# Tuning a minibinder against thioredoxin

The target is thioredoxin from Roseateles, possibly one domain of the full protein: MLITCPHCLTKNRVPDERATQDPVCGQCGQALLSGAVLALDEANFDRVVTGSELPVLVDFWAPWCGPCRSMAPQFELAARQLNGQALFVKVNSDEAQRLSQRYAIRSIPTLIQLRGGQEVQRVSGALQARQIIDWLR

The starting design is a 91-residue minibinder: RRRLRRLRREFRRRFRRRFGERELREFKISFREERLPGRRVRYIIEVEYKPTGIPFGKAIVLNEPDRDDDERIDRFFEDFLDEAERLLRRR

Computed backbone of the complex, before any changes:
């Protein structure tokens, strides 16, 4: 599968069977699929999202948002459970106003599933890890 | 602070008008403010629809010297109420 490194933006080919074996970027040596939530911004969002053959889940959040803070550990738990199957990404909607406008974010948190850069579904409100995983299936 | 109380009253009035008194009681609604650099204030509304327990929020940033922001405030309230209505219908 093709995965764009979130750190140096180099495209990497990762064999599907190695996606859970801590693959590293061939250019910069940093982790490609660690099960961590990637904090993206307007500078790297498009290249990472369109450069991934995995589904991408995007958490639009903001620091002032209590429900967003409550969901964050649940999103992280889901990311670890689904490592190698989806990329988990978060975007601070206050700092990424063009992305927030592009996706018409009307409340937060909002979760959006992307495939090949295209939105396939969304849900608003703070979910538990089980709900996030079930929503994806 | 006085502005926060006005916004709270107006939002609850609009909520009640749109959904009714019984629906208003089914929501846990909180209002707060945060001061920002440049004499700005963020006003935050967070709601939870009690039957599902799923919370969400929205905020608006206004300048601290009280200005005529009525149209921005109207849109903010109506957008939020539209979002709440969508969630109510999907329950």
């Amino acid at each position: 599968m093709l995965i764009t490194c979130p750190h140096c933006l180099t495209k990497n080919r990762v064999p599907d069977e190695r996606a859970t074996q801590d693959p590293v970027c061939g250019q910069c040596g940093q982790a490609l699929l660690s099960g961590a939530v990637l904090a993206l911004d307007e500078a790297n969002f498009d290249r990472v999202v369109t450069g991934s053959e995995l589904p991408v889940l995007v958490d639009f959040w903001a620091p002032w948002c209590g429900p967003c803070r409550s969901m964050a550990p649940q999103f992280e738990l889901a990311a670890r459970q689904l490592n190698g199957q989806a990329l988990f990404v978060k975007v601070n909607s206050d700092e990424a106003q063009r992305l927030s406008q592009r996706y018409a974010i009307r409340s937060i948190p909002t979760l959006i599933q992307l495939r090949g850069g295209q939105e396939v579904q969304r849900v608003s409100g703070a979910l538990q890890a089980r709900q996030i995983i079930d929503w994806l299936r | 602070r006085r502005r926060l109380r006005r916004l709270r009253r107006e939002f609850r009035r609009r909520f009640r008008r749109r959904f009714g008194e019984r629906e208003l009681r089914e929501f846990k609604i909180s209002f707060r403010e945060e001061r920002l650099p440049g004499r700005r204030v963020r006003y935050i509304i967070e709601v939870e629809y009690k039957p599902t327990g799923i919370p969400f929020g929205k905020a608006i940033v206004l300048n601290e010297p009280d200005r005529d922001d009525d149209e921005r405030i109207d849109r903010f309230f109506e957008d939020f109420l539209d979002e709440a209505e969508r969630l109510l219908r999907r329950r």

The site consists mostly of target loops: W64 to P67 with nearby D94, R106 to P109, and the stretch from S124 to L127. The binder's third strand forms backbone hydrogen bonds with target I108 and A126, while its first two strands and third helix add side-chain contacts. All structures and binding effects described here, however believable, are computed rather than measured.

## 1. Position 42

Binder R42, on the second strand, rests against target W64 and forms a salt bridge with target D94. What follows from mutating R to N at position 42?

The mutation is predicted to be severely damaging, and the starting sequence remains the working design. No reliable binding pose emerges. Asparagine, short and neutral, probably cannot replace either interaction.

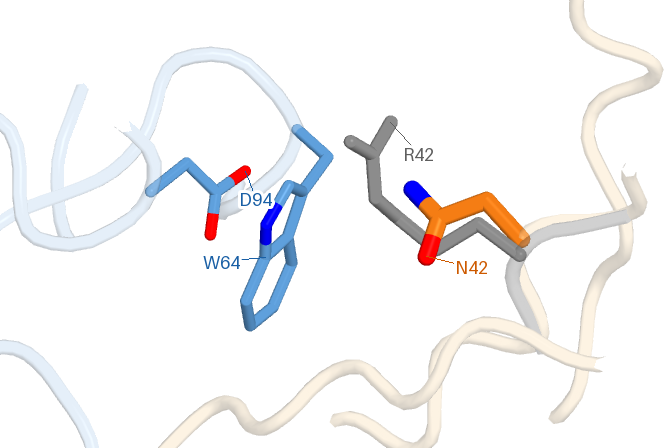
R (gray) to N (orange) at position 42, laid onto the earlier pose, with target W64 and D94 in blue. Only one of the repeated predictions is pictured each time, with dashes for its possible hydrogen bonds; the description keeps to bonds found in a majority of the models.

## 2. Position 57

In the third strand, binder G57 pairs its backbone with target I108. How does G to M at position 57 fare?

It underperforms in silico and is dropped. Methionine keeps the pairing and touches target W64, C65 and P67, and binder K58 gains contact with target S107. However, binder E46 loses its hydrogen bond to target G66, and binder E83 its packing against S107. The added bulk may unsettle neighboring contacts.

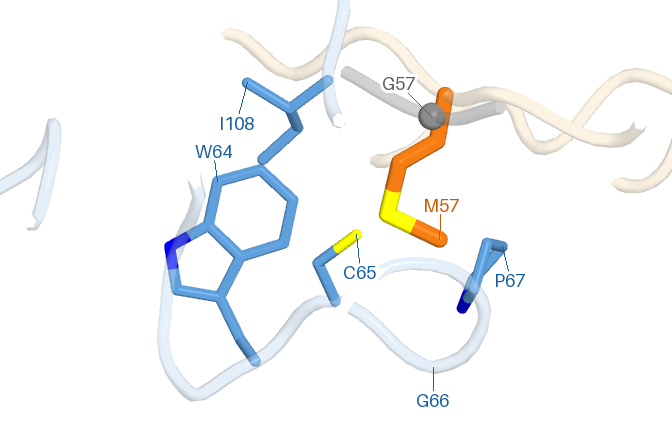
G to M at position 57, with target W64, C65, G66, P67 and I108.

## 3. Position 58

Binder K58, also on the third strand, hydrogen-bonds to the backbone of target R106. What does K to A at position 58 do?

This mutation is expected to enhance affinity and joins the working design. Alanine only grazes target W64, R106 and S107, so new contacts do not explain the gain. Removing a positive charge near R106 may outweigh the lost bond.

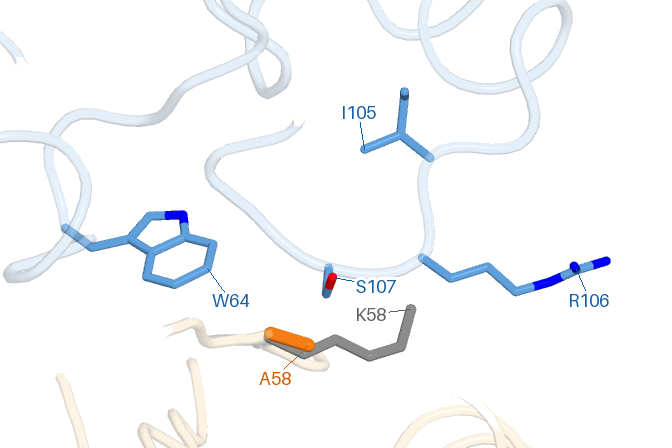
K to A at position 58, with target W64, I105, R106 and S107.

## 4. Position 57

Binder G57 still meets target I108 backbone to backbone. What happens with G to F at position 57?

The variant underperforms badly in silico, so glycine stays. No convincing complex is found, which suggests that a rigid ring has no room where the two backbones approach.

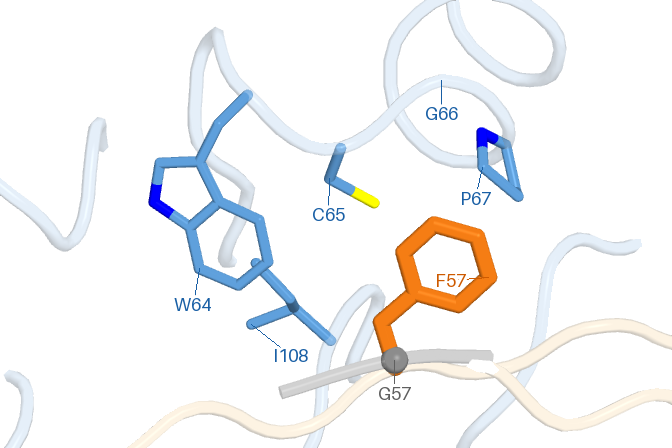
G to F at position 57, with target W64, C65, G66, P67 and I108.

## 5. Positions 46 and 83

Binder E46, on the second strand, hydrogen-bonds to the backbone of target G66 and lies against P67. Binder E83, on the third helix, hydrogen-bonds to target S107 and S124 and packs against the former. What comes of combining E to D at position 46 with E to F at position 83?

Together they are expected to reduce affinity sharply, and neither is kept. Binder D46 has no lasting target contact, and F83 merely rests on target S124. Lost hydrogen bonds are a likely cause, but the blame cannot be assigned to either mutation alone.

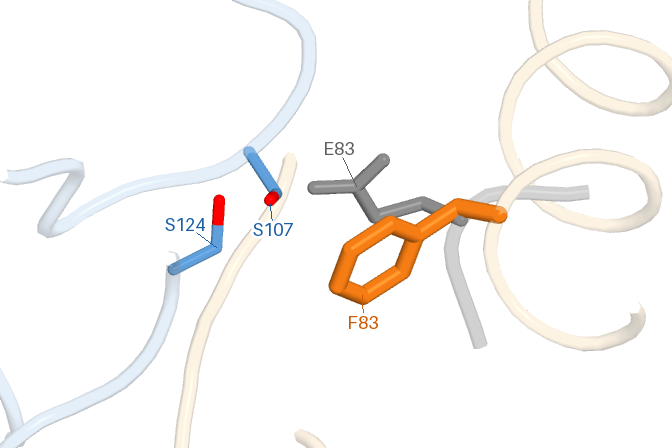
E to F at position 83, with target S107 and S124.

## 6. Position 83

With binder E83 bonded to target S107 and S124, what is the effect of E to H at position 83?

Histidine is predicted to be tolerated, without a gain, so glutamate remains. The ring lies against target R106 and S107 and keeps a hydrogen bond to S107, which may be enough here.

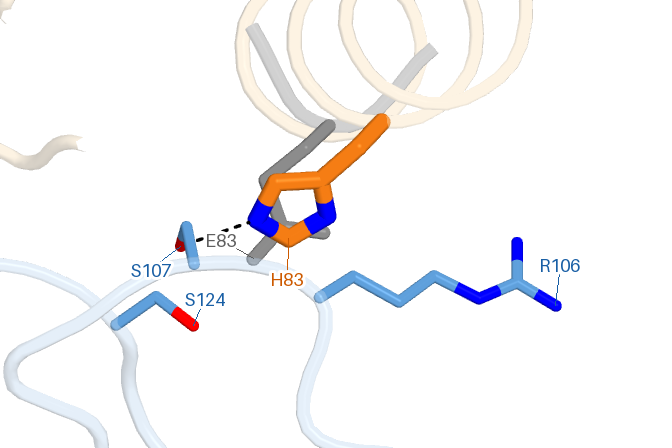
E to H at position 83, with target R106, S107 and S124.

## 7. Position 59

Binder A59, on the third strand, sits against target W64. How does A to I at position 59 compare?

It falls far short of the working design in silico and is discarded. With no dependable pose to inspect, the cause is uncertain, but the space beside W64 may fit a methyl group and exclude a branched chain.

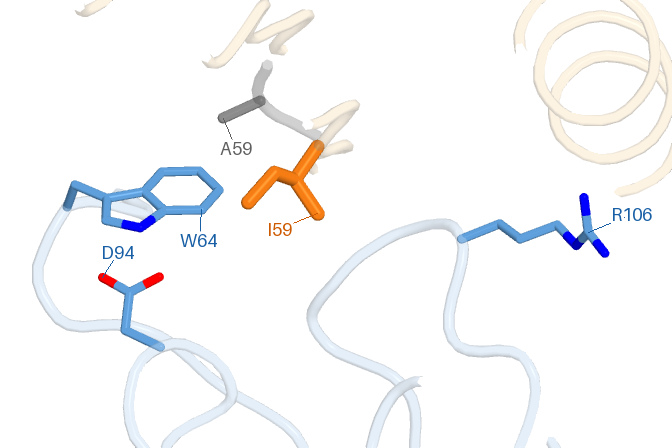
A to I at position 59, with target W64, D94 and R106.

## 8. Position 28

Binder K28, on the first strand, has no persistent contact with the target. What does K to R at position 28 bring?

Predicted affinity is essentially unchanged, and lysine stays. Arginine makes no stable contact either, as suits a swap that conserves charge outside the interface.

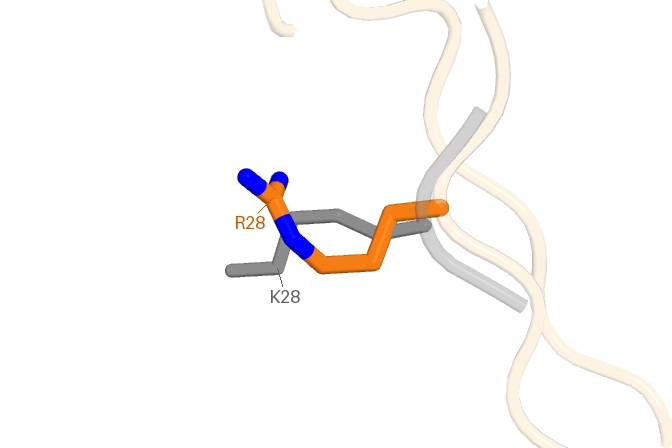
K to R at position 28, with no target residue near enough to draw.

## 9. Position 58

Binder A58 lightly brushes target W64, R106 and S107. What results from A to Y at position 58?

The mutation is predicted to be tolerated but is not adopted. Tyrosine leans on target R106 and S107, while binder E83 loses its packing against S107. Since small and large neutral residues perform alike, lysine's drawback was plausibly charge rather than size.

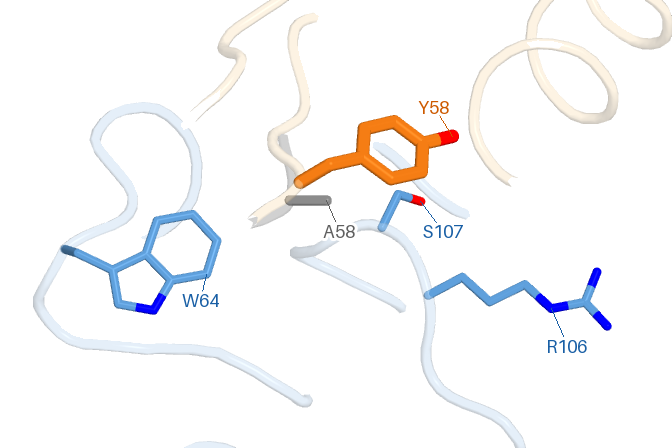
A to Y at position 58, with target W64, R106 and S107.

## 10. Position 56

In the working design, third-strand F56 only skims target P67, S107, I108, P109 and G125. How does F to L at position 56 turn out?

Leucine outperforms phenylalanine in silico and is carried forward. It settles against target S124 and G125. Binder F80 now meets target S107, binder D82 forms a salt bridge with target R106, and binder E83 packs against that arginine, although binder I54 loses target L127. The smaller side chain may let the third helix sit closer.

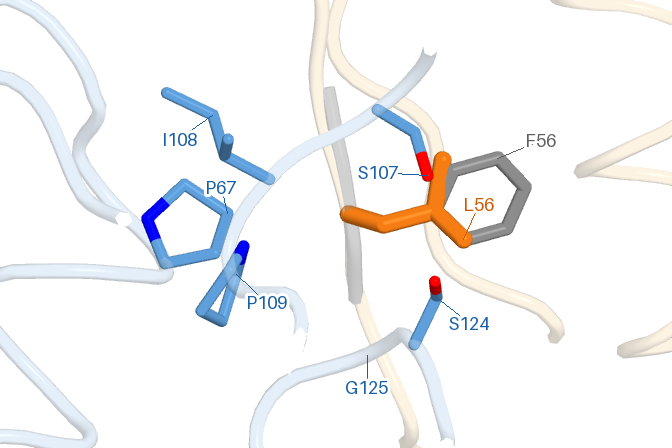
F to L at position 56, with target P67, S107, I108, P109, S124 and G125.

## 11. Position 57

Binder G57, now beside leucine, retains its backbone bond to target I108. What about G to N at position 57?

A large drop in affinity is predicted, and glycine is retained. Asparagine keeps the bond and contacts target W64, C65 and P67, but binder E46 loses its bond to target G66, and binder L56 leaves target S124 and G125. Even a modest side chain seems to crowd this spot.

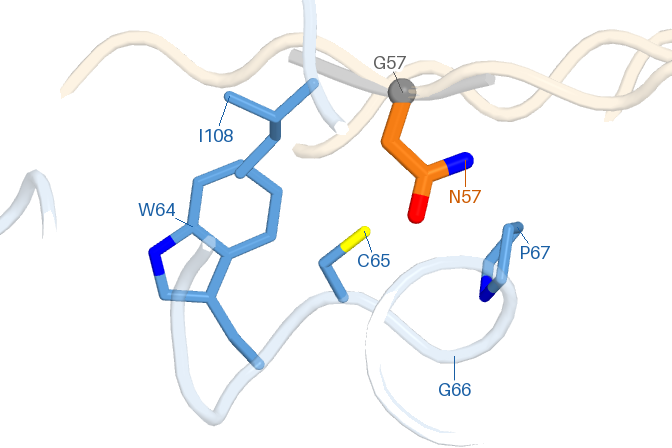
G to N at position 57, with target W64, C65, G66, P67 and I108.

## 12. Position 42

Binder R42 lies against target W64 and pairs with the charge of target D94. Where does R to W at position 42 lead?

Tryptophan is predicted to be highly damaging and is rejected. As with asparagine, no trustworthy pose appears. Bulk alone apparently cannot stand in for arginine's reach and positive charge.

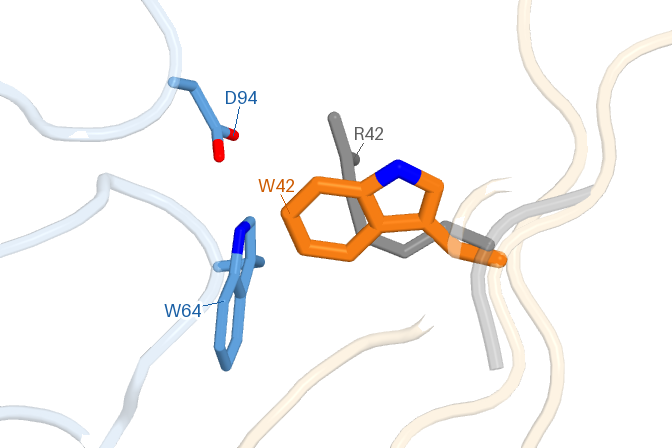
R to W at position 42, laid onto the earlier pose, with target W64 and D94.

## 13. Position 82

On the third helix, binder D82 forms a salt bridge with target R106. What follows from D to E at position 82?

The two perform about equally in silico, so aspartate stays. Glutamate preserves the bridge, and binder R90 gains a hydrogen bond to the backbone of target S124. The target's flexible arginine can probably accommodate either acid.

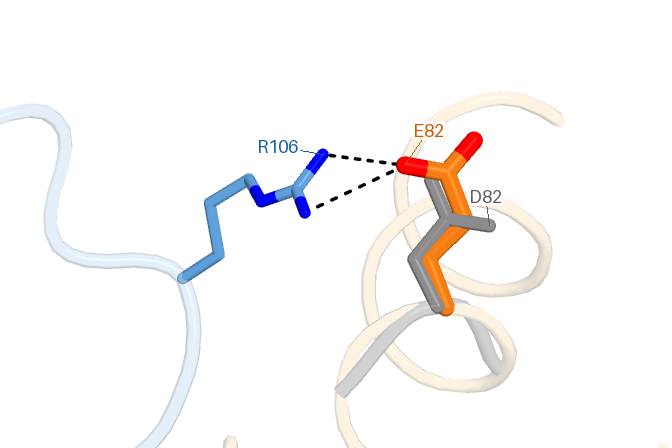
D to E at position 82, with target R106.

## 14. Position 82

Starting again from binder D82 and its bridge to target R106, how does D to P at position 82 fare?

Proline is expected to reduce affinity greatly and is set aside. It makes no steady contact, and the pose shifts. Binder L56 and A58 now pair with the backbones of target A126 and I108, respectively, and binder I60 meets target W64. Binder P55 loses its bond to A126, while binder E46 and I54 leave target P67 and G125. Proline probably distorts the helix, indirectly moving the strand out of register.

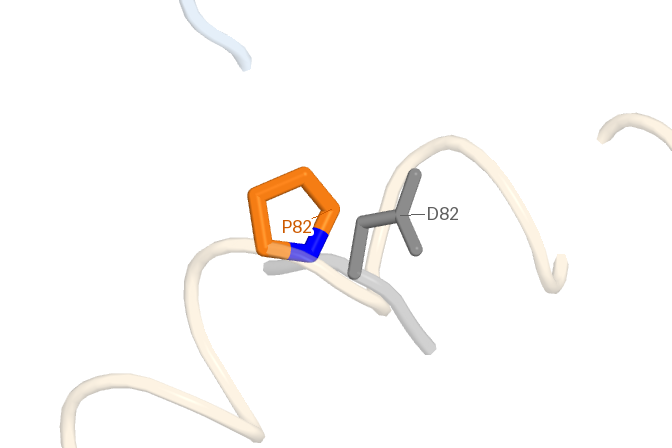
D to P at position 82, with the old binder laid onto the new pose and no target residue near enough to draw.

## 15. Positions 49 and 55

Binder Y49, on the second strand, has no stable target contact. Binder P55, on the third, touches target P67 and A126 and shares a backbone hydrogen bond with the latter. What happens with Y to D at position 49 plus P to A at position 55?

The pair is predicted to be advantageous, and both enter the working design. Binder D49 makes no lasting contact, while A55 keeps the backbone bond and packing on target P67. Binder R90 bonds to the backbone of target S124 as binder E83 loses its bond to that serine, and binder R32 nears the like-charged target R69.

These contacts offer no clear explanation. Alanine may suit the strand better, or aspartate may temper the binder's positive charge, but this step cannot separate the two.

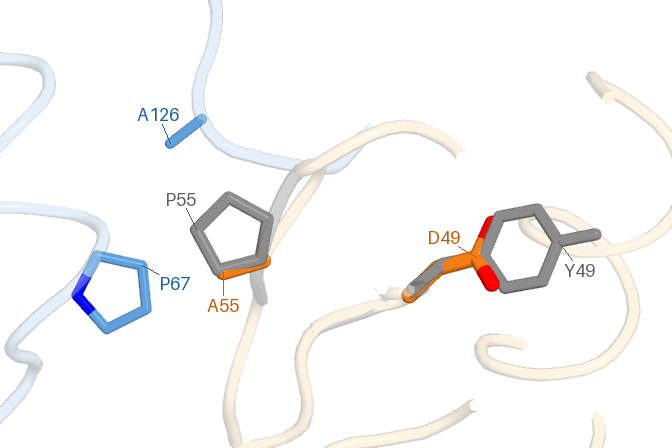
P to A at position 55 and Y to D at position 49, with target P67 and A126.

## 16. Position 83

Binder E83 now packs against target R106 and S107, with a salt bridge to the first and a hydrogen bond to the second. What does E to S at position 83 do?

Serine is predicted to be tolerated, leaving the working design as it was. It keeps only the hydrogen bond to target S107. Binder D82 loses its bridge to target R106, but binder R86 no longer sits near that like charge, so reduced repulsion may offset lost attraction.

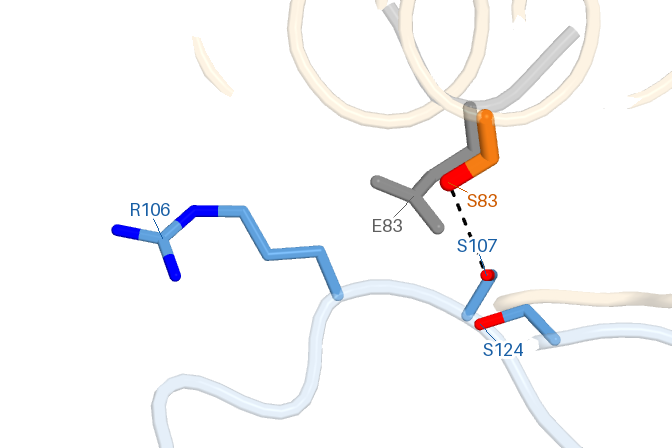
E to S at position 83, with target R106, S107 and S124.

## What the predictions favor

The best design comes from step 15 and far outperforms the start in silico. It carries Y to D at position 49, P to A at position 55, F to L at position 56 and K to A at position 58.

Its sequence is: RRRLRRLRREFRRRFRRRFGERELREFKISFREERLPGRRVRYIIEVEDKPTGIALGAAIVLNEPDRDDDERIDRFFEDFLDEAERLLRRR

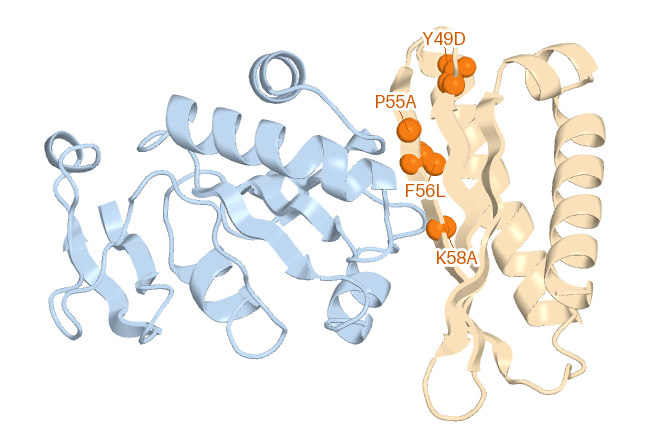
The final complex, with the target pale blue, the binder pale orange and side chains that differ from the start as orange spheres.

The predictions favor a close-fitting binder strand, with positions 55 and 57 pairing to the backbones of target A126 and I108. Along it, they prefer leucine to phenylalanine at 56, glycine at 57, a neutral residue at 58 and a small one at 59. Binder R32, R42, I44 and A59 surround target W64, with R42 also reaching target D94. Binder E46 engages target G66 and P67, though its contribution, like those of binder D49 and A55, is never isolated.

The binder's third helix is more permissive: either acid serves at 82 opposite target R106, and 83 accepts varied side chains that hydrogen-bond to target S107. The changes to avoid, on these predictions, are added bulk at 57 or 59, loss of arginine at 42, proline at 82, and aspartate at 46 combined with phenylalanine at 83.